Nanobody design against an Rha family transcriptional regulator

The site on this Rha family transcriptional regulator from Comamonadaceae mixes two kinds of chemistry. Its helices carry oily side chains close to charges of both signs, so a binder has to cover the former without stranding the latter away from water or a partner.

The target sequence, possibly one domain of the protein, is: MNAQATQIIRALGGSSAAARLFGIAVPSVTKWKKSGIPRPRMMFLELARPDLLVDIDINAATSKAEAPAVQDVAHA

The starting nanobody (VHH) is: QVQLVESGGRLVQTGGSLRLSCAASGDLRSFRPLGWFRQAPGKEREFVAAIEGSDDINYYADSVAGRFTISRDNAKNTVALQMNSLKPEDTAIYYCAAKLRHKKSRPAGYWGQGTQVTVSS

This is the structural model for those sequences.
Amino acid sequence: MNAQATQIIRALGGSSAAARLFGIAVPSVTKWKKSGIPRPRMMFLELARPDLLVDIDINAATSKAEAPAVQDVAHA
Amino acid sequence: QVQLVESGGRLVQTGGSLRLSCAASGDLRSFRPLGWFRQAPGKEREFVAAIEGSDDINYYADSVAGRFTISRDNAKNTVALQMNSLKPEDTAIYYCAAKLRHKKSRPAGYWGQGTQVTVSS
């Protein structure tokens, strides 16, 4: 359970709203509530929606994927 | 305060290549992350690519992976987007965006004015 990621997803309007924003499946967003938001999605939010991140520990909200060389889950 | 200026957008043929550049008014290392977004007419702005400052960690949207490369040039204080194998669906205004480096608190995001890329059939 990642409380910081969950807070961000709630602020975006829930899993369905976040999925629409990122153009991805809802189950992918639901997974982020457990494992954190992938770095490319966090980079997008840092650039496009800094208002949602004011009280957020960004490192804590970001996925800790065991060995990410590149996070290829981002798409438009 | 901080200014980002994109350049390099133009008309190119399908299959062609194009290199976009983003110049920052401050030290490039002060930004984490730096990235490119694009917006086609009638569509929402979409993520293209981003790079972490000091770590050179790169991320790409699925639609451009393998075709586009983001890179940093510390000597020129620029971030570049090399676009190969261009398709008509890559037509858009491309925006450079950056966030000032922060450990935990108030992020500040900056956007350039955009550069038009048009890919013809």

Every structure and binding outcome here comes from prediction, and none has been measured. Residues are numbered sequentially along each chain, without an antibody numbering scheme. Each trial makes one change to the best design so far and is judged against it. The starting design has no reliable pose on the target.

Introduced into the binder's CDR2, arginine in place of Tyr59 gives a predicted affinity that is compromised. Neither version docks reliably, so no contact explains the loss.

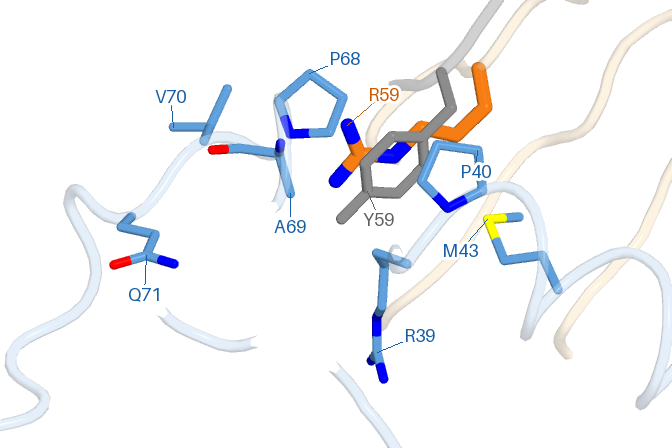
Arginine in place of Tyr59 near target Arg39, Pro40 and Met43, with the old side chain gray, the new one orange and target residues blue. The close-ups each come from a single predicted structure, whose polar contacts are dashed; the text goes by what most predictions agree on, which may be fewer bonds.

If tryptophan is introduced in place of Gly53 in CDR2, binding is expected to stay about the same. The pose remains uncertain despite the large added ring, and the change is not kept.

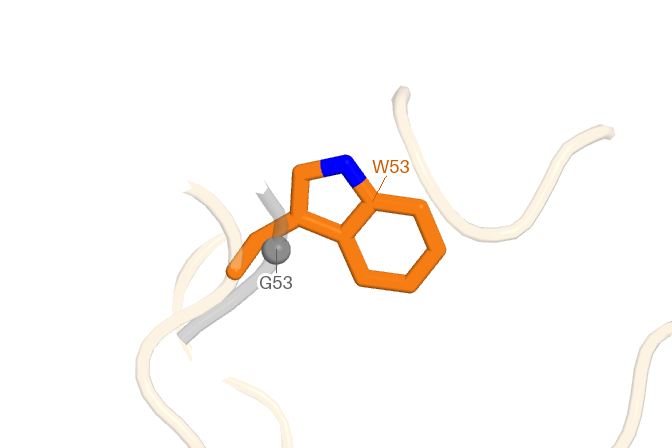
Tryptophan in place of Gly53, with no target residue near enough to draw.

Predicted binding, given threonine in place of Ala98 in CDR3, drops. Threonine adds a branch and a hydroxyl, but with both poses uncertain the cause is unclear.

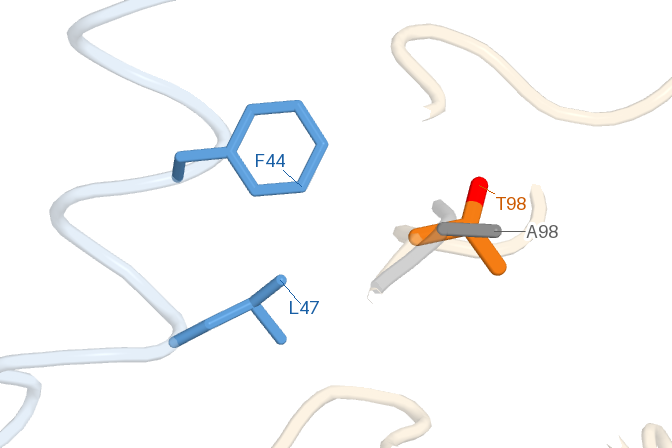
Threonine in place of Ala98, with target Phe44 and Leu47.

Carrying tryptophan in place of Gly35 in CDR1, the binder is predicted to attach less firmly. It still finds no settled pose. The ring may be too large for a position that had no side chain.

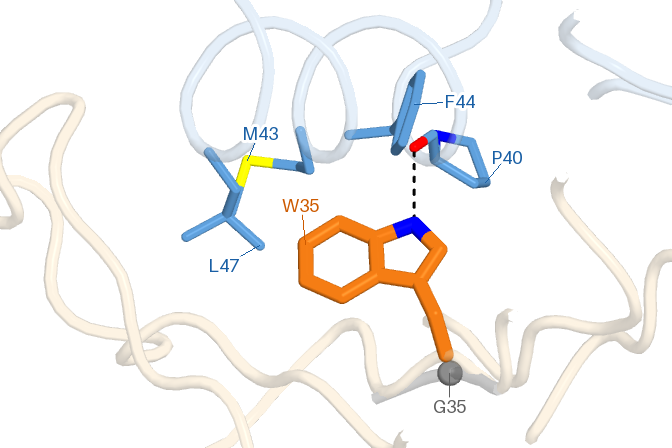
Tryptophan in place of Gly35, with target Pro40, Met43, Phe44 and Leu47.

Aspartate in place of Glu52 in CDR2 gives an improved predicted affinity. A well-defined pose now appears, with Asp52 forming a salt bridge to target Arg39 and resting against target Met43. Both residues are acidic, so the gain probably comes from the shorter side chain placing its charge better. Asp52 is carried forward.

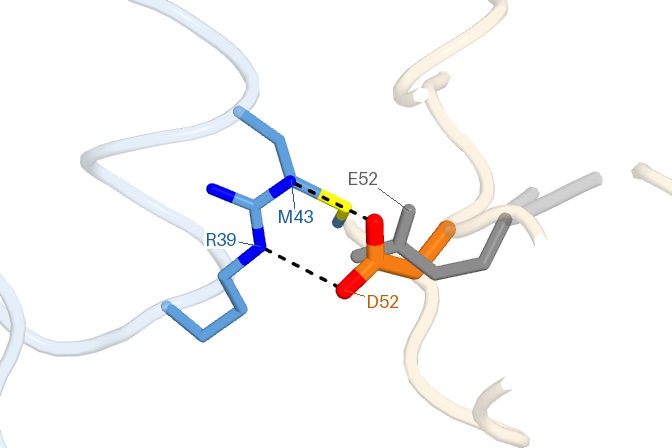
Aspartate in place of Glu52, with target Arg39 and Met43.

If glutamate is introduced in place of Arg32 in CDR1, binding is expected to weaken. Arg32 lies close to target Arg39, so reversing its charge might seem to turn repulsion into attraction. Instead the pose becomes uncertain, which suggests that one neighbouring charge is a poor guide to this position.

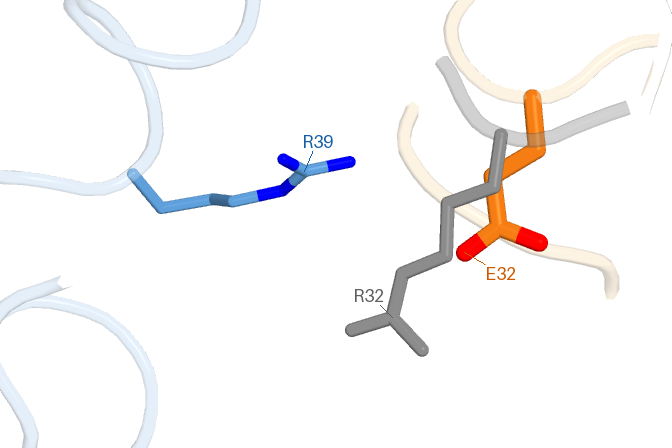
Glutamate in place of Arg32, with target Arg39.

Modelled binding, given threonine in place of Asn58 in CDR2, falls. Asn58 only grazes target Pro40 and Met43, yet the variant no longer docks reliably. Such light contacts do not explain the result, though the branched threonine may suit the loop's shape less well.

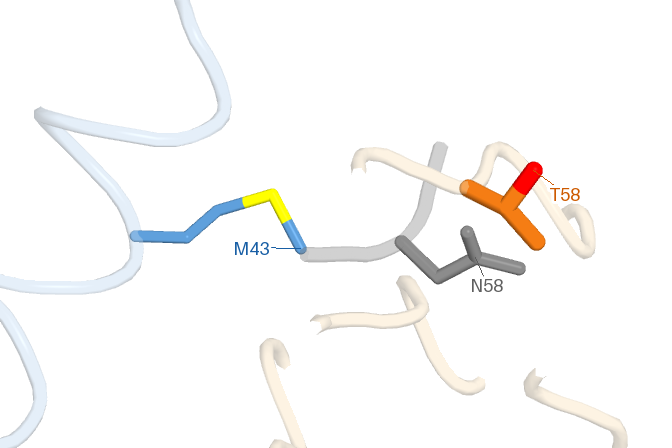
Threonine in place of Asn58, with target Met43.

With tyrosine in place of Arg32, the binder is predicted to hold less firmly. The neutral ring removes the like charge beside target Arg39, but the pose is again lost. Arginine seems to supply something that neither an acid nor an aromatic ring replaces.

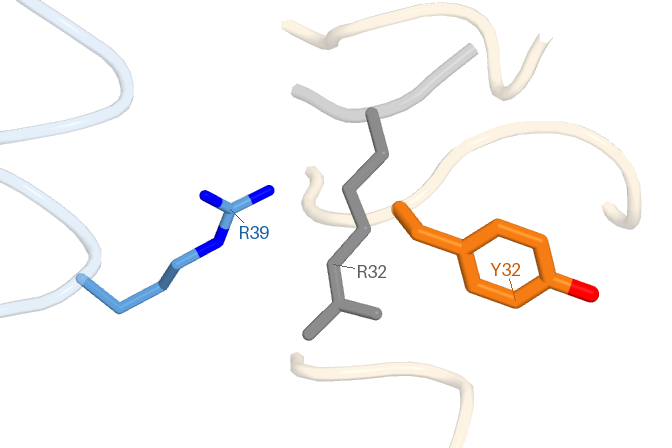
Tyrosine in place of Arg32, with target Arg39.

Introduced at the base of CDR3, tyrosine in place of Ala97 gives a severely compromised predicted affinity. Alanine just brushes target Leu47, while the tyrosine variant has no dependable pose. There is probably too little room for a ring.

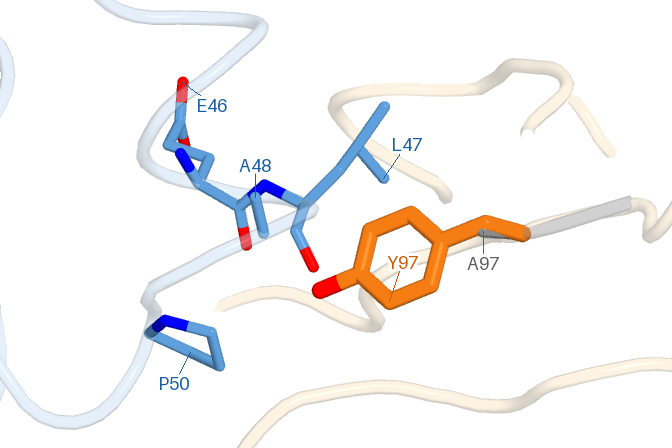
Tyrosine in place of Ala97, with target Glu46, Leu47, Ala48 and Pro50.

If serine is introduced in place of Ile57 in CDR2, computed binding weakens. Isoleucine lies against target Arg39, Pro40 and Met43, and with serine the pose becomes uncertain. A small polar side chain presumably cannot cover that largely hydrocarbon surface.

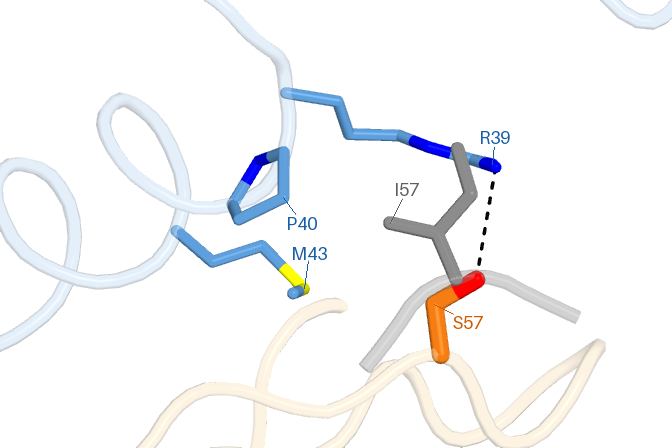
Serine in place of Ile57, with target Arg39, Pro40 and Met43.

Predicted binding, given valine in place of Pro33 in CDR1, rises. Both residues sit against target Met43, Glu46 and Leu47, and the visible differences lie elsewhere. Binder Arg32 loses its close approach to the charge of target Arg39, forms a salt bridge with target Glu46 and packs against target Ile58, while binder Lys99 gives up its own bridge to Glu46. Releasing the proline's backbone constraint may let the loop settle better while keeping a hydrophobic contact. Val33 joins Asp52 in the best design so far.

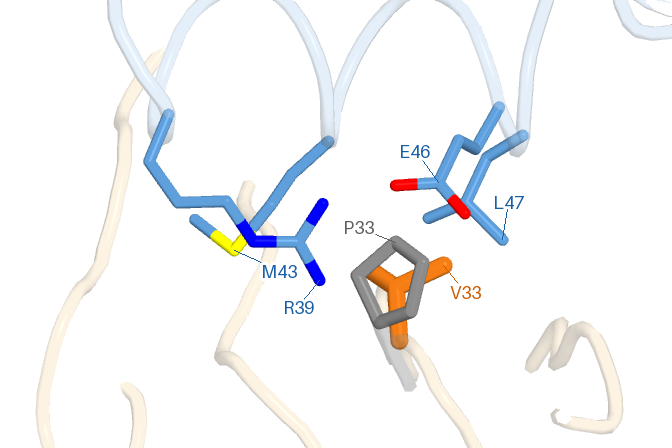
Valine in place of Pro33, with target Arg39, Met43, Glu46 and Leu47.

Carrying serine in place of Ile57, now alongside Val33, the binder is expected to attach far less firmly. Serine keeps none of isoleucine's steady contacts with target Arg39, Pro40 and Met43, and binder Arg32 is again near the charge of Arg39. Losses in both backgrounds point to a need for hydrophobic bulk here.

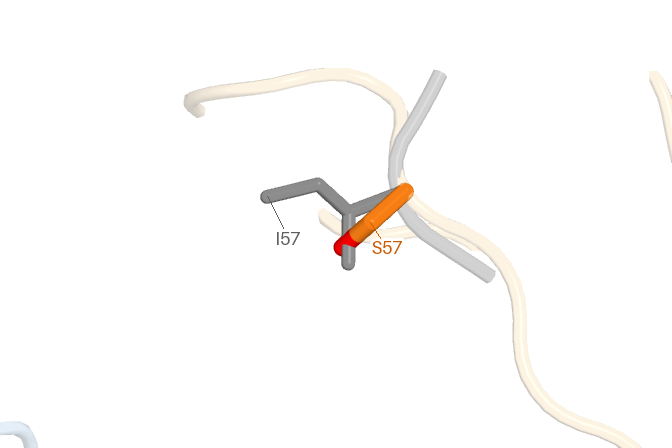
Serine in place of Ile57, with no target residue within drawing range.

Aspartate in place of Arg32 gives a greatly reduced predicted affinity. In the best design so far, arginine makes a backbone hydrogen bond with target Arg39, packs against target Glu46 and Ile58, and pairs with the Glu46 charge. The aspartate variant has no reliable pose. Taken with glutamate and tyrosine, this suggests that the position needs both reach and positive charge.

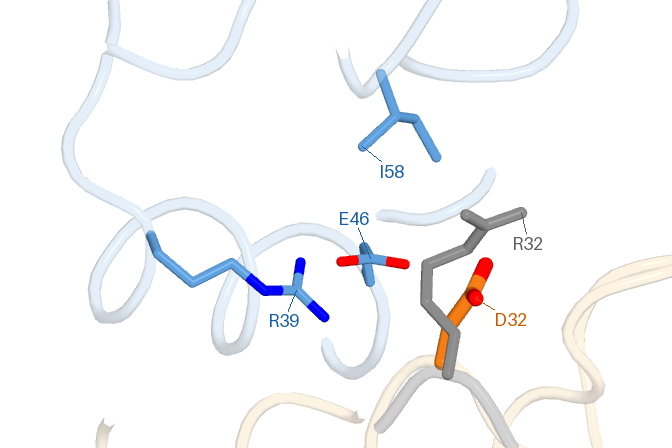
Aspartate in place of Arg32, with target Arg39, Glu46 and Ile58.

If alanine is introduced in place of Lys99 in CDR3, binding is predicted to weaken sharply. Lysine only skims target Glu46, Leu47 and Pro50, and alanine still rests on Glu46, but the pose shifts. Binder Pro107 meets target Pro50, while binder Arg32 hydrogen-bonds to target Asn59 and nears the charge of target Arg39. Lysine may help position the binder more than its light contacts imply.

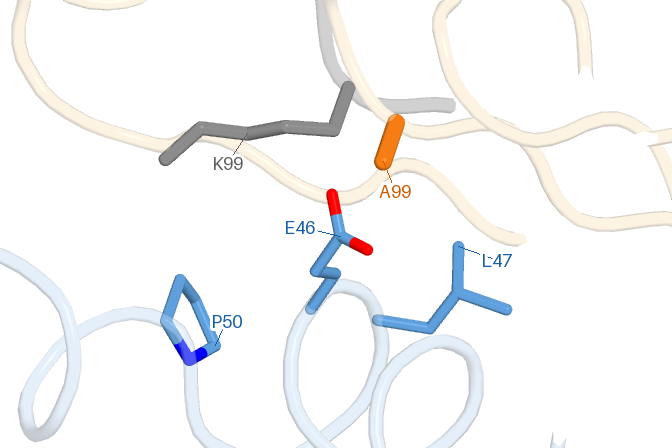
Alanine in place of Lys99, with target Glu46, Leu47 and Pro50.

Modelled binding, given glutamine in place of Asp52, drops steeply. Glutamine touches target Met43 but cannot keep the salt bridge to target Arg39. Binder Ile57 also loses its hold on target Arg39 and Pro40, and binder Arg32 comes near the Arg39 charge. Since glutamate also does worse than aspartate, a short acid appears to anchor this part of the interface.

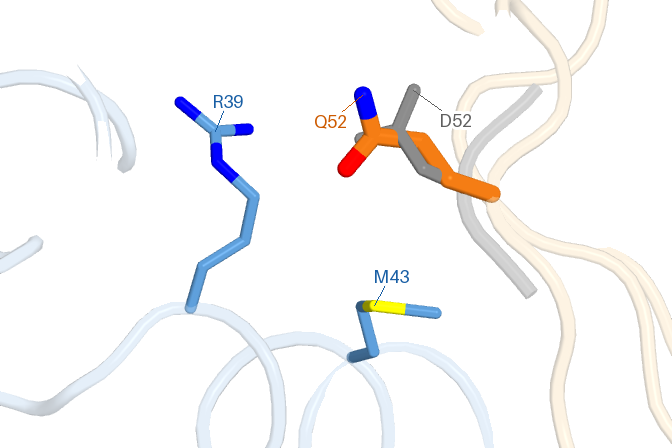
Glutamine in place of Asp52, with target Arg39 and Met43.

With arginine in place of Tyr59, this time in a design with a defined pose, the binder is predicted to hold far less firmly. Tyrosine lies against target Pro40, Arg41 and Phe44 and hydrogen-bonds to Arg41, whereas the variant fails to dock reliably. Arginine removes the ring and brings a positive charge toward Arg41, and either could account for the loss.

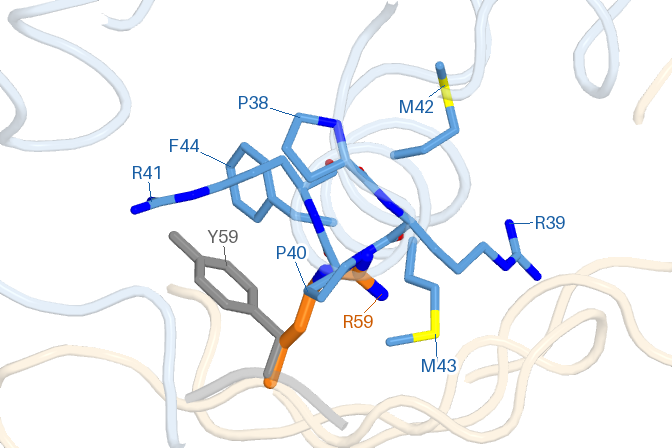
Arginine in place of Tyr59, with the target stretch from Pro38 to Phe44.

Introduced at the same position, phenylalanine in place of Tyr59 gives a predicted affinity that is conserved. The hydrogen bond to target Arg41 disappears, but the packing against target Pro40, Arg41 and Phe44 remains. The ring therefore seems to matter more than the hydroxyl. With no gain, Tyr59 stays.

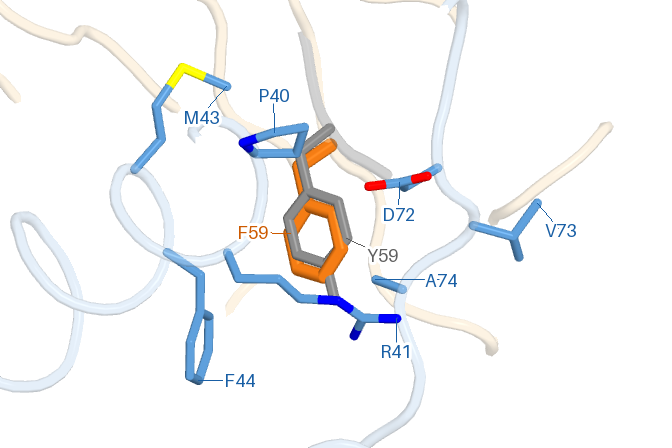
Phenylalanine in place of Tyr59, with target Pro40, Arg41, Phe44 and Asp72 to Ala74.

If leucine is introduced in place of Ala50 in CDR2, binding is expected to weaken. Alanine touches target Met43, and leucine reaches target Phe44 as well, but binder Arg32 loses its contact with target Ile58. The extra bulk may wedge apart surfaces that already fit closely.

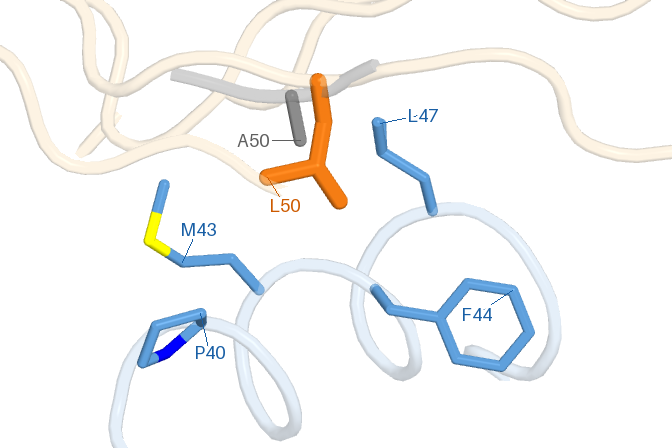
Leucine in place of Ala50, with target Pro40, Met43, Phe44 and Leu47.

Predicted binding, given arginine in place of Gly109 in CDR3, rises. Glycine makes no lasting target contact, while arginine lies along target Leu47 and Pro50 and hydrogen-bonds to the Leu47 backbone. Its long stem and polar tip plausibly suit this helix end, where carbonyls tend to be exposed. Binder Lys99 now packs against target Glu46, and binder Arg32 hydrogen-bonds to target Asn59. Arg32 is also back near target Arg39, so that pairing of like charges is evidently tolerable. Arg109 is kept.

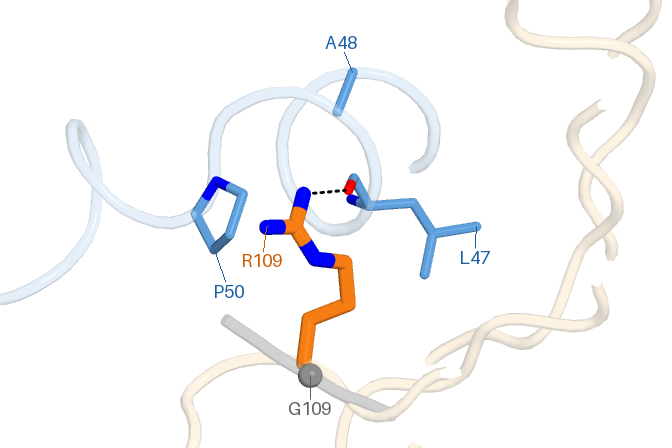
Arginine in place of Gly109, with target Leu47, Ala48 and Pro50.

The best design overall combines Val33, Asp52 and Arg109. It docks confidently and is predicted to bind far better than the starting nanobody. Its sequence is: QVQLVESGGRLVQTGGSLRLSCAASGDLRSFRVLGWFRQAPGKEREFVAAIDGSDDINYYADSVAGRFTISRDNAKNTVALQMNSLKPEDTAIYYCAAKLRHKKSRPARYWGQGTQVTVSS

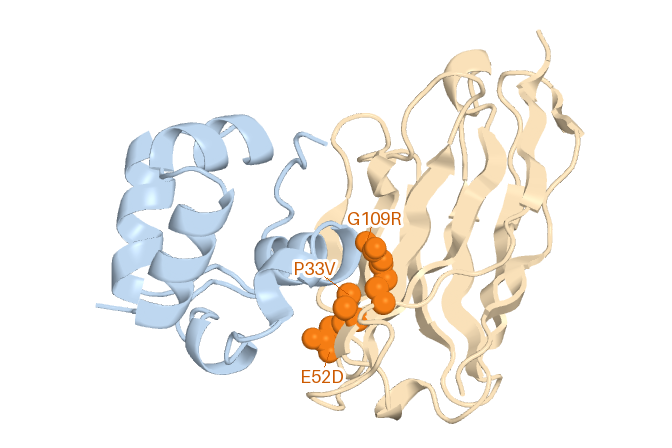
The whole final complex, with the target pale blue, the binder pale orange and the side chains that differ from the start as orange spheres.

Against this target, the predictions favor hydrophobic cover over the surface from target Pro40 to Leu47, with charges placed to meet target Arg39 and Glu46. On the binder, that means a short acid at position 52 for Arg39, and arginine at 32 with lysine at 99 beside Glu46. The cover comes from valine at 33, isoleucine at 57 and an aromatic ring at 59, while arginine at 109 extends the interface to the target's Leu47 backbone and Pro50.

Other modelled contacts are not tested by any trial. Binder Phe37 meets target Leu47 and Ala48, binder Phe47 meets target Phe44 and Ala74, and binder Ala108 meets target Pro50. Binder Tyr60 and Asp62 join Tyr59 against the target loop from Gln71 to Ala74.

The predictions disfavor extra bulk at binder positions 50 and 97 and, with no pose to explain it, at 35 and 98. They also argue against serine at 57, threonine at 58, arginine at 59, alanine at 99 and a longer or neutral side chain at 52. Binder Arg32 is best left in place, even though it sits near a like charge.